Target, an acylphosphatase from a flowering plant (Mesangiospermae): MTTQSATDPSPSPPTKTVRILIKGRVQGVFYRNWTIENATQLGLKGWVRNRRNGSVEALFSGDPDKVQEMEQRCRRGPPDALVTGFDVSPCNEDPGTGFERRPTV

Starting nanobody (VHH): QVQLQESGGGLVQAGGSLRLSCAASERTGDIFTMGWFRQGPGKEREFAAAIAWYTGITYYADSVKGRFTISRDNDKNTVYLQMNSLKPDDTAVYYCAAGRVYSPNFPYNQKKYAYWGQGTQVTVSS

Predicted starting complex, target first:
Amino acid sequence: MTTQSATDPSPSPPTKTVRILIKGRVQGVFYRNWTIENATQLGLKGWVRNRRNGSVEALFSGDPDKVQEMEQRCRRGPPDALVTGFDVSPCNEDPGTGFERRPTV
Amino acid sequence: QVQLQESGGGLVQAGGSLRLSCAASERTGDIFTMGWFRQGPGKEREFAAAIAWYTGITYYADSVKGRFTISRDNDKNTVYLQMNSLKPDDTAVYYCAAGRVYSPNFPYNQKKYAYWGQGTQVTVSS
């Protein structure tokens, strides 16, 4: 959402979009399904996927407070995960219309 | 194919407790929710409780909140319904269900559940 008009006194509600790369023992522990459930509960758009290097990658977009909450949840992950690295980057990618699982890359 | 098998039903006095179990024969990657529906005499089937499998988030019908507790055992592909302070109005056939019901707003919609057990009878006598 852009509000660059000089005469626009009311910005649109803020939306935060982040890309996250999650490293550790994070595949084979239901990380992707766990992520889908959390993101859907929080009303977030985006996606989650495995990468062939063993990491999990995700994009979350929505209300900044809900995106922040999702980041905090992902730092812990599902019960059997061991997160050893966690990289968050701002992102302007189109998140799509829902939250999906993407193919492994 | 996922098959669901309920157990633990029976006859109990009002105020008593029962614990229902539902074992899934296997787990597919598209099952996100398991739960319980019930159908009393002369009534339509209604939602009782559900649990999101991966997060453990629980949902309850207003009529059972505070008395029923749903839980899961991930190692056994099993969900449980602990039913306390039972009332005659809780008399029903209880059906286990599973499916892709991951929206918090719609755990109540039985059309979203793809797999159903055959039911177990719970009878609460006064």

The site is mostly helical, comprising target Asn33, Trp34, Ile36, Glu37, Asn38, Thr40, Gln41, Leu42 and Arg73, with Phe30 and Gly43 in loops and Arg101 on a strand. Numbering runs sequentially along each chain, without an antibody scheme. All structures and binding effects are computed rather than measured. Every replacement is in the binder, and each mutant is compared with the parent sequence, meaning the best design up to that point.

## Mutant 1: position 102

Tyr102Val trades a CDR3 aromatic ring for a small branched side chain. The starting nanobody cannot be placed reliably on the target, so its contacts are unknown. The mutant is a poorer predicted binder. Its placement is also uncertain, leaving the loss unexplained.

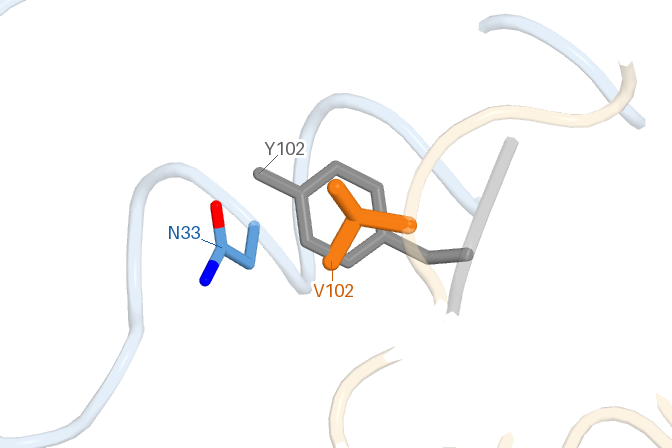
Tyr102Val near target Asn33, with the old binder laid onto the new pose, the old side chain gray, the new one orange and the target blue. Dashes in these pictures mark polar contacts in a single prediction; some don't hold up in repeat predictions, and the text doesn't count them.

## Mutant 2: position 103

Ser103Gly removes the neighboring CDR3 side chain. This makes a poorer predicted binder, again without a dependable pose. Glycine may loosen the loop, but there are no contacts to support that reading.

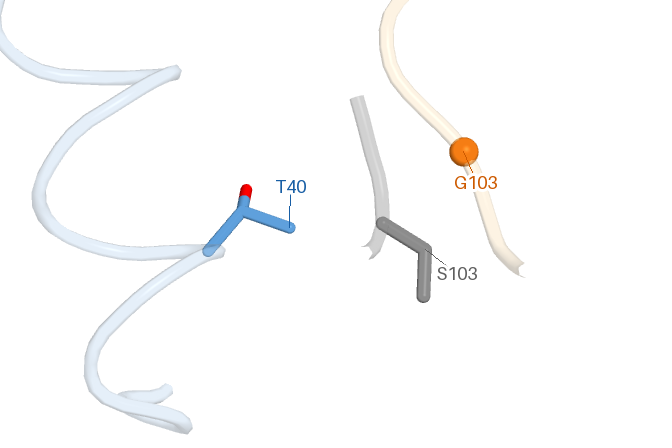
Ser103Gly with target Thr40.

## Mutant 3: positions 29, 32, 57 and 102

Gly29Asp and Phe32Tyr in CDR1, Ile57Leu in CDR2 and Tyr102Glu in CDR3 together make the binder more acidic. The result is a poorer predicted binder. Its position stays unresolved, and no single replacement can be blamed.

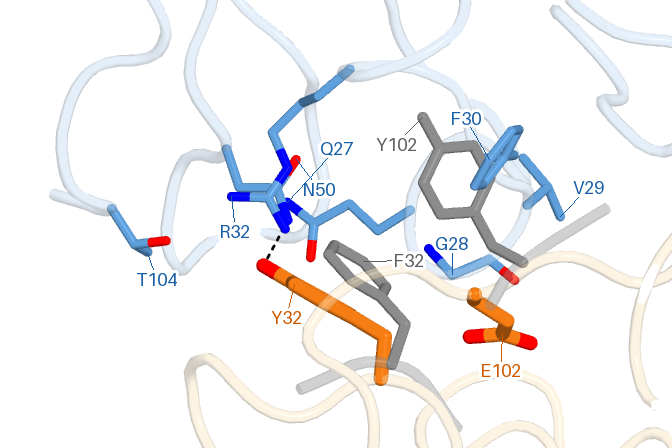
Phe32Tyr and Tyr102Glu near target Phe30, Arg32 and Asn50, with the old binder laid onto the new pose.

## Mutant 4: position 54

Tyr54His puts a smaller, more polar ring in CDR2. It yields a poorer predicted binder, and neither complex is modelled reliably enough to show why.

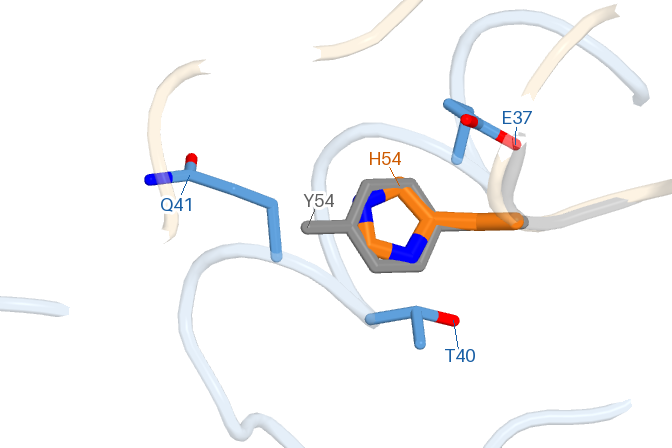
Tyr54His near target Glu37, Thr40 and Gln41, with the old binder laid onto the new pose.

## Mutant 5: positions 32, 54, 55 and 57

Phe32Gly removes a CDR1 ring, while Tyr54Phe, Thr55Ser and Ile57His alter CDR2. The combination is a poorer predicted binder, with no settled interface to interpret. The starting nanobody remains the parent sequence.

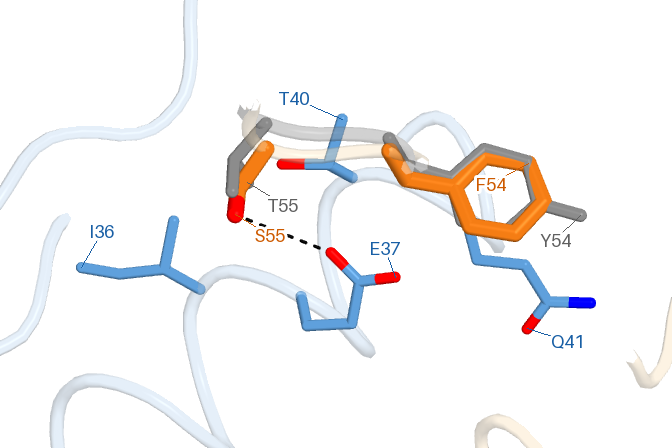
Tyr54Phe and Thr55Ser near target Ile36, Glu37, Thr40 and Gln41, with the old binder laid onto the new pose.

## Mutant 6: positions 99, 102 and 104

Gly99Ser, Tyr102Phe and Pro104Gly redistribute flexibility in CDR3 and remove a ring hydroxyl. As a predicted binder, this mutant is about level with the parent sequence and is not kept.

It does adopt a defined pose: binder Phe102 rests against target Glu37 and Thr40, Gly104 grazes Thr40, and Ser99 has no consistent partner. A clearer pose alone need not mean stronger predicted binding.

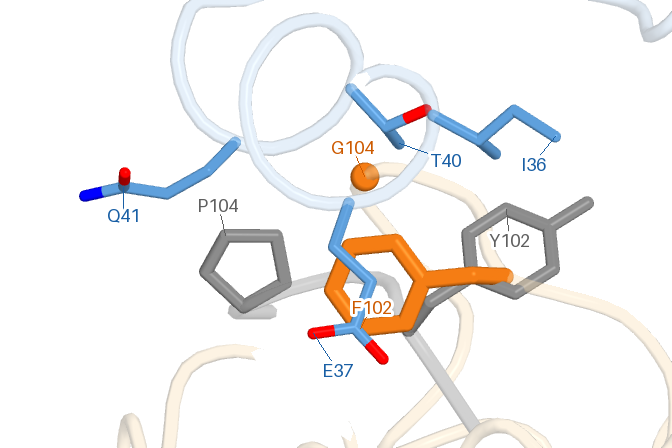
Tyr102Phe and Pro104Gly with target Ile36, Glu37, Thr40 and Gln41.

## Mutant 7: positions 29, 32 and 104

Gly29Asp and Phe32His in CDR1, with Pro104Gln in CDR3, introduce polar side chains where the parent sequence has no established contacts. The mutant is a better predicted binder and becomes the parent sequence.

Binder Asp29 forms a salt bridge with target Arg101. His32 lies against target Asn33, Ile36 and Glu37 and hydrogen-bonds to Glu37, while Gln104 makes no lasting contact. The CDR1 pairings plausibly anchor the pose, though the replacements are not separated, and Asp29 does not rescue mutant 3.

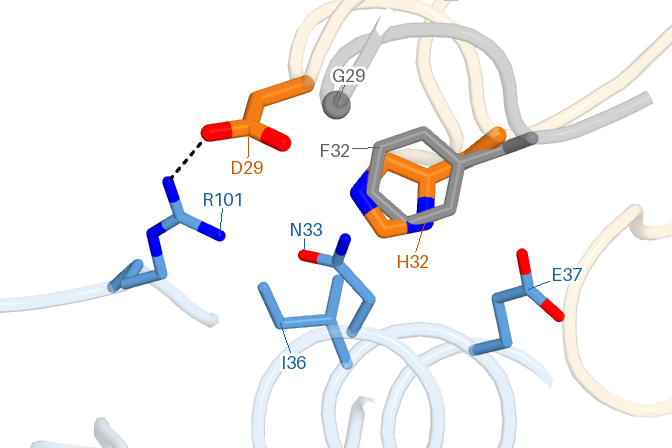
Phe32His and Gly29Asp with target Asn33, Ile36, Glu37 and Arg101.

## Mutant 8: position 55

Thr55Ser removes a methyl group from a CDR2 residue that touches target Trp34 and Glu37 and hydrogen-bonds to Glu37 through backbone and side chain. A better predicted binder results, and Ser55 is carried forward.

Serine keeps the Glu37 interactions and gives up Trp34. Elsewhere, binder Ile57 gains contact with target Asn38, and binder Tyr102 with Glu37 and Thr40. Losing the methyl may let the loops settle more closely on the helix.

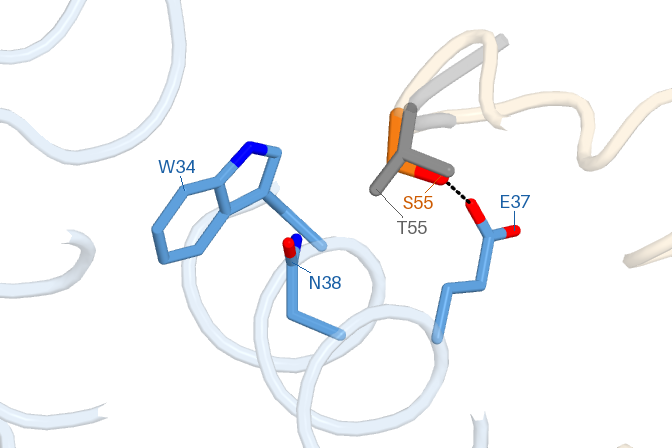
Thr55Ser with target Trp34, Glu37 and Asn38.

## Mutant 9: positions 52, 54, 101 and 102

Ala52Gly and Tyr54Trp in CDR2 accompany Val101Pro and Tyr102Val in CDR3. Beforehand, Ala52 touches target Glu37, and Tyr54 covers Phe30, Asn33, Trp34 and Glu37, hydrogen-bonding to Asn33. Val101 has no regular partner, while Tyr102 meets target Glu37 and Thr40. Together the replacements give a better predicted binder, and all are kept.

Trp54 retains contact with target Phe30, Asn33 and Glu37, including a backbone hydrogen bond to Glu37, but loses Trp34 and the Asn33 bond. Pro101 sits against target Ile36 and Thr40, while Gly52 and Val102 only brush the surface. Binder Trp53 gains a backbone hydrogen bond to Glu37, and Asp29 bonds to Asn33 as well as pairing with Arg101. A closer overall fit is plausible, but credit cannot be divided; Tyr102Val alone is unfavorable in the starting nanobody.

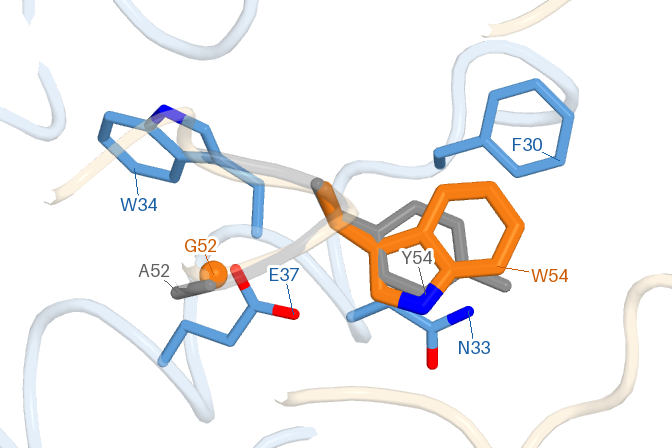
Tyr54Trp and Ala52Gly with target Phe30, Asn33, Trp34 and Glu37.

## Mutant 10: positions 29, 53, 57 and 102

Asp29Tyr, Trp53His, Ile57Tyr and Val102Ala span all three CDRs. In the parent sequence, Asp29 engages target Asn33 and Arg101, Trp53 bonds to Glu37, Ile57 contacts Asn38 and Gln41, and Val102 skims Thr40. The mutant is a far poorer predicted binder and has no reliable pose. Losing the salt bridge or crowding position 57 could each contribute.

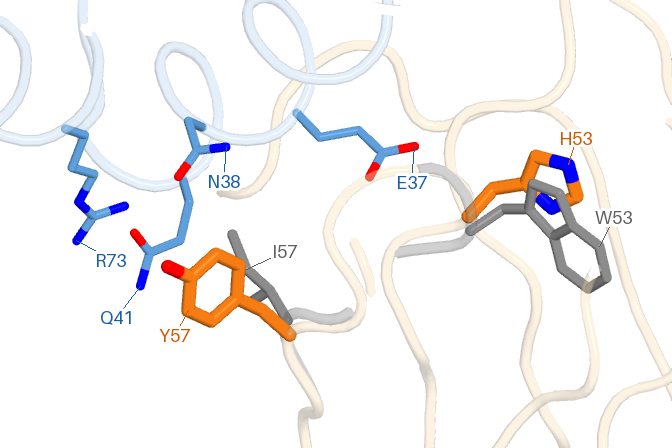
Ile57Tyr and Trp53His near target Glu37, Asn38, Gln41 and Arg73, with the mutant laid onto the earlier pose.

## Mutant 11: position 57

Ile57Pro changes the CDR2 residue lying against target Asn38 and Gln41. This alone makes a much poorer predicted binder. Proline keeps Gln41 but loses Asn38, and its constrained backbone may also disturb the nearby residues that hold Glu37.

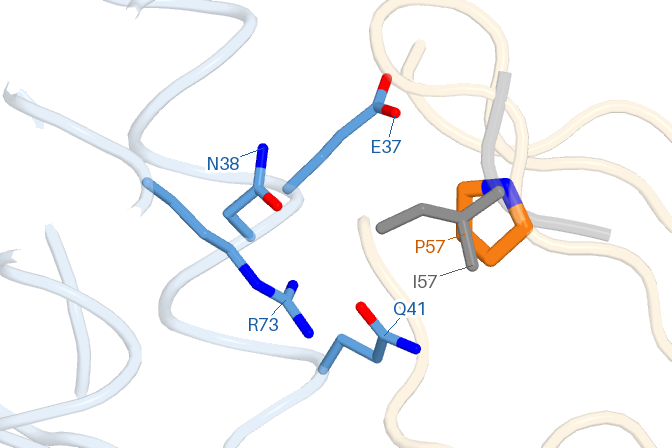
Ile57Pro with target Glu37, Asn38, Gln41 and Arg73.

## Mutant 12: positions 52, 59 and 103

Gly52Ser and Tyr59Arg in CDR2 join Ser103Lys in CDR3. Tyr59 rests on target Gln41, while Gly52 and Ser103 lightly touch Glu37 and Thr40, respectively. The outcome is a far poorer predicted binder.

Ser52 presses on Glu37, Arg59 has no stable contact, and Lys103 only grazes Thr40 and Gln41. The binder also loses the Asp29 salt bridge and the Trp53 backbone bond. Added bulk at position 52 might displace CDR2, although the new positive charges could also be responsible.

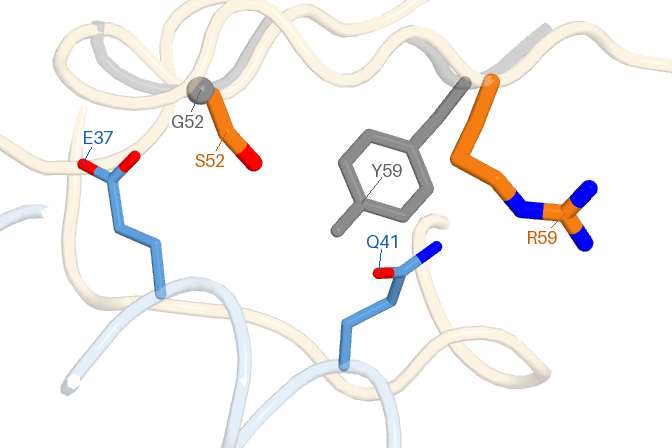
Gly52Ser and Tyr59Arg with target Glu37 and Gln41.

## Mutant 13: position 101

Pro101Arg puts a long, charged side chain where CDR3 meets target Ile36 and Thr40. The mutant is a poorer predicted binder. The arginine finds no steady partner, and binder Asp29 loses its hydrogen bond to target Asn33. Compact, nonpolar proline probably suits this patch better and may steady the loop.

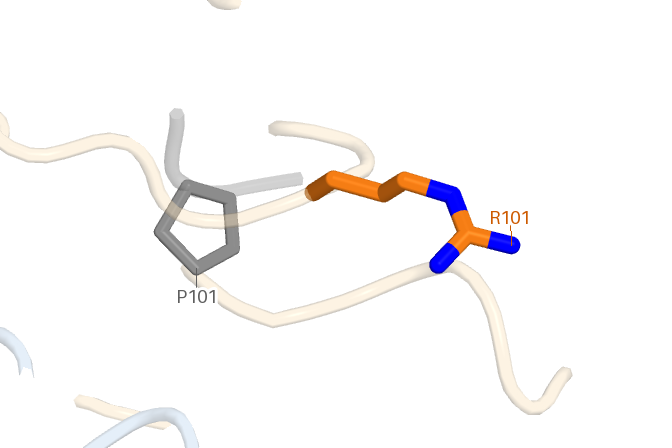
Pro101Arg, with the old binder laid onto the new pose and no target residue close enough to draw.

## Mutant 14: position 59

Tyr59Trp enlarges the CDR2 ring that leans on target Gln41. It produces a much poorer predicted binder. Tryptophan scarcely reaches Gln41, suggesting that this contact depends on ring shape and that aromatic character is not enough.

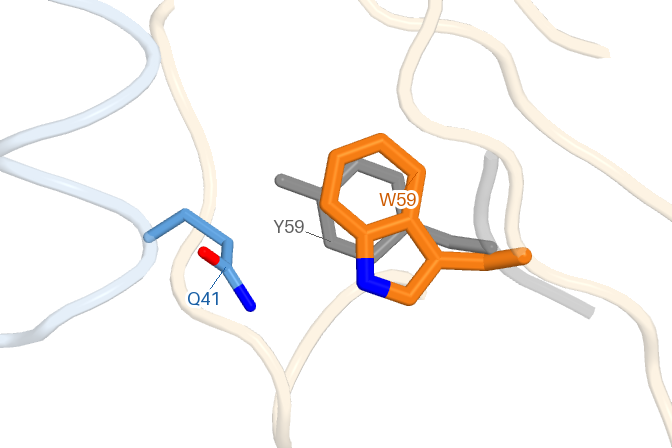
Tyr59Trp with target Gln41.

## Mutant 15: position 32

His32Arg replaces the CDR1 ring that fits against target Asn33, Ile36 and Glu37 and hydrogen-bonds to Glu37. A far poorer predicted binder emerges, with no trustworthy placement. Although arginine could complement the glutamate's charge, it is probably too long and flexible for this space.

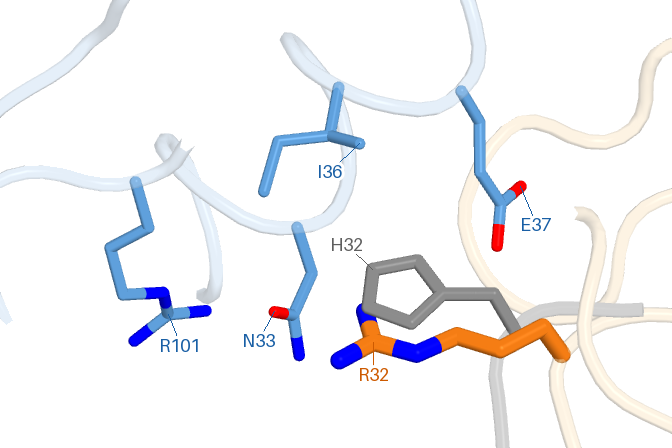
His32Arg with target Asn33, Ile36, Glu37 and Arg101.

## Mutant 16: positions 29, 32 and 104

Asp29Gly and His32Phe restore the starting CDR1, alongside Gln104Gly in CDR3. In the parent sequence, Asp29 bonds to target Asn33 and Arg101, His32 bonds to Glu37, and Gln104 now touches Gly43. This mutant is a much poorer predicted binder.

Neither glycine holds a contact. Phe32 covers the same target residues as histidine but cannot supply its hydrogen bond. This supports a role for the polar CDR1 contacts, although the loss at position 104 is not separated from them.

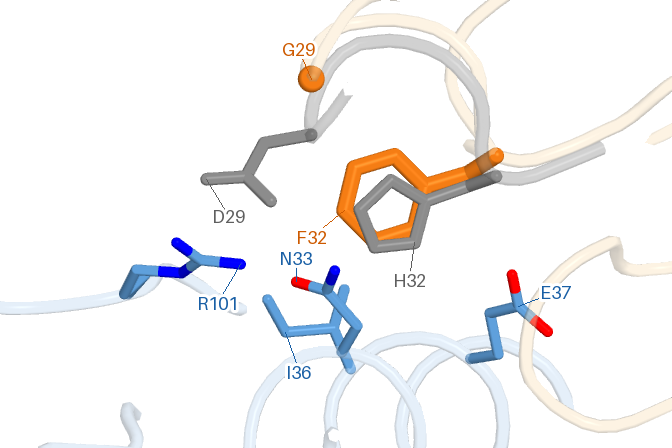
His32Phe and Asp29Gly with target Asn33, Ile36, Glu37 and Arg101.

## Mutant 17: positions 32, 54 and 104

His32Trp, Trp54Ile and Gln104Ile alter each CDR. His32 contacts target Asn33, Ile36 and Glu37, Trp54 contacts Phe30, Asn33 and Glu37, and Gln104 contacts Gly43. The combination is a far poorer predicted binder and cannot be placed with confidence. Crowding at position 32 and loss of the broad ring at 54 are possible causes.

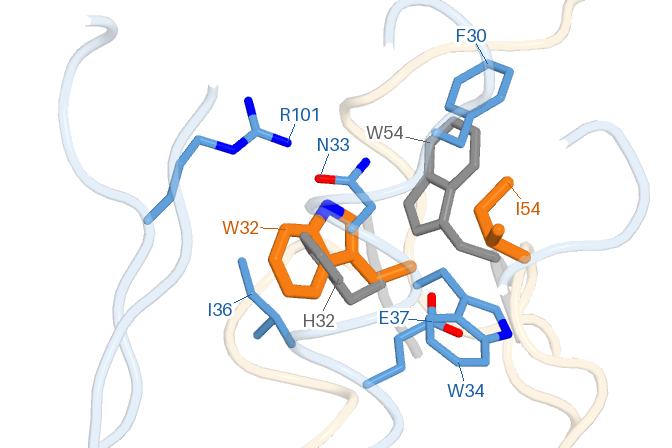
Trp54Ile and His32Trp with target Phe30, Asn33, Trp34, Ile36, Glu37 and Arg101.

## What the predictions favor

The best design is mutant 9, a far better predicted binder than the start, with a confidently modelled interface. It carries Gly29Asp, Phe32His, Ala52Gly, Tyr54Trp, Thr55Ser, Val101Pro, Tyr102Val and Pro104Gln.

Final sequence: QVQLQESGGGLVQAGGSLRLSCAASERTDDIHTMGWFRQGPGKEREFAAAIGWWSGITYYADSVKGRFTISRDNDKNTVYLQMNSLKPDDTAVYYCAAGRPVSQNFPYNQKKYAYWGQGTQVTVSS

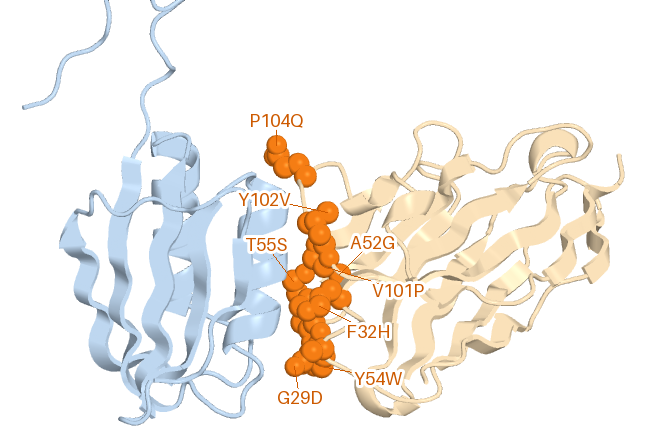
The final complex, with the target pale blue, the binder pale orange and side chains that differ from the start as orange spheres.

The predictions favor a binder that surrounds target Glu37 with hydrogen bonds, here from the side chains of His32 and Ser55 and the backbone of residues 53 to 55. Position 32 suits a compact polar ring, and position 55 a small hydroxyl side chain; serine over threonine is the only gain isolated by a single replacement. An acidic residue at binder position 29 complements target Arg101 and Asn33.

Around this polar center, the favored design fits the surface closely: Trp54 on target Phe30 and Asn33, Ile57 on Asn38 and Gln41, Tyr59 on Gln41, Pro101 on Ile36 and Thr40, and Gln104 on Gly43. Support for Asp29, Gly52, Trp54 and Gln104 comes only from combined replacements.

The clearest things to avoid are arginine at binder position 32 or 101, proline at 57 and tryptophan at 59, each of which weakens predicted binding by itself. Combined replacements also argue against removing the polar CDR1 contacts or adding bulk at position 52.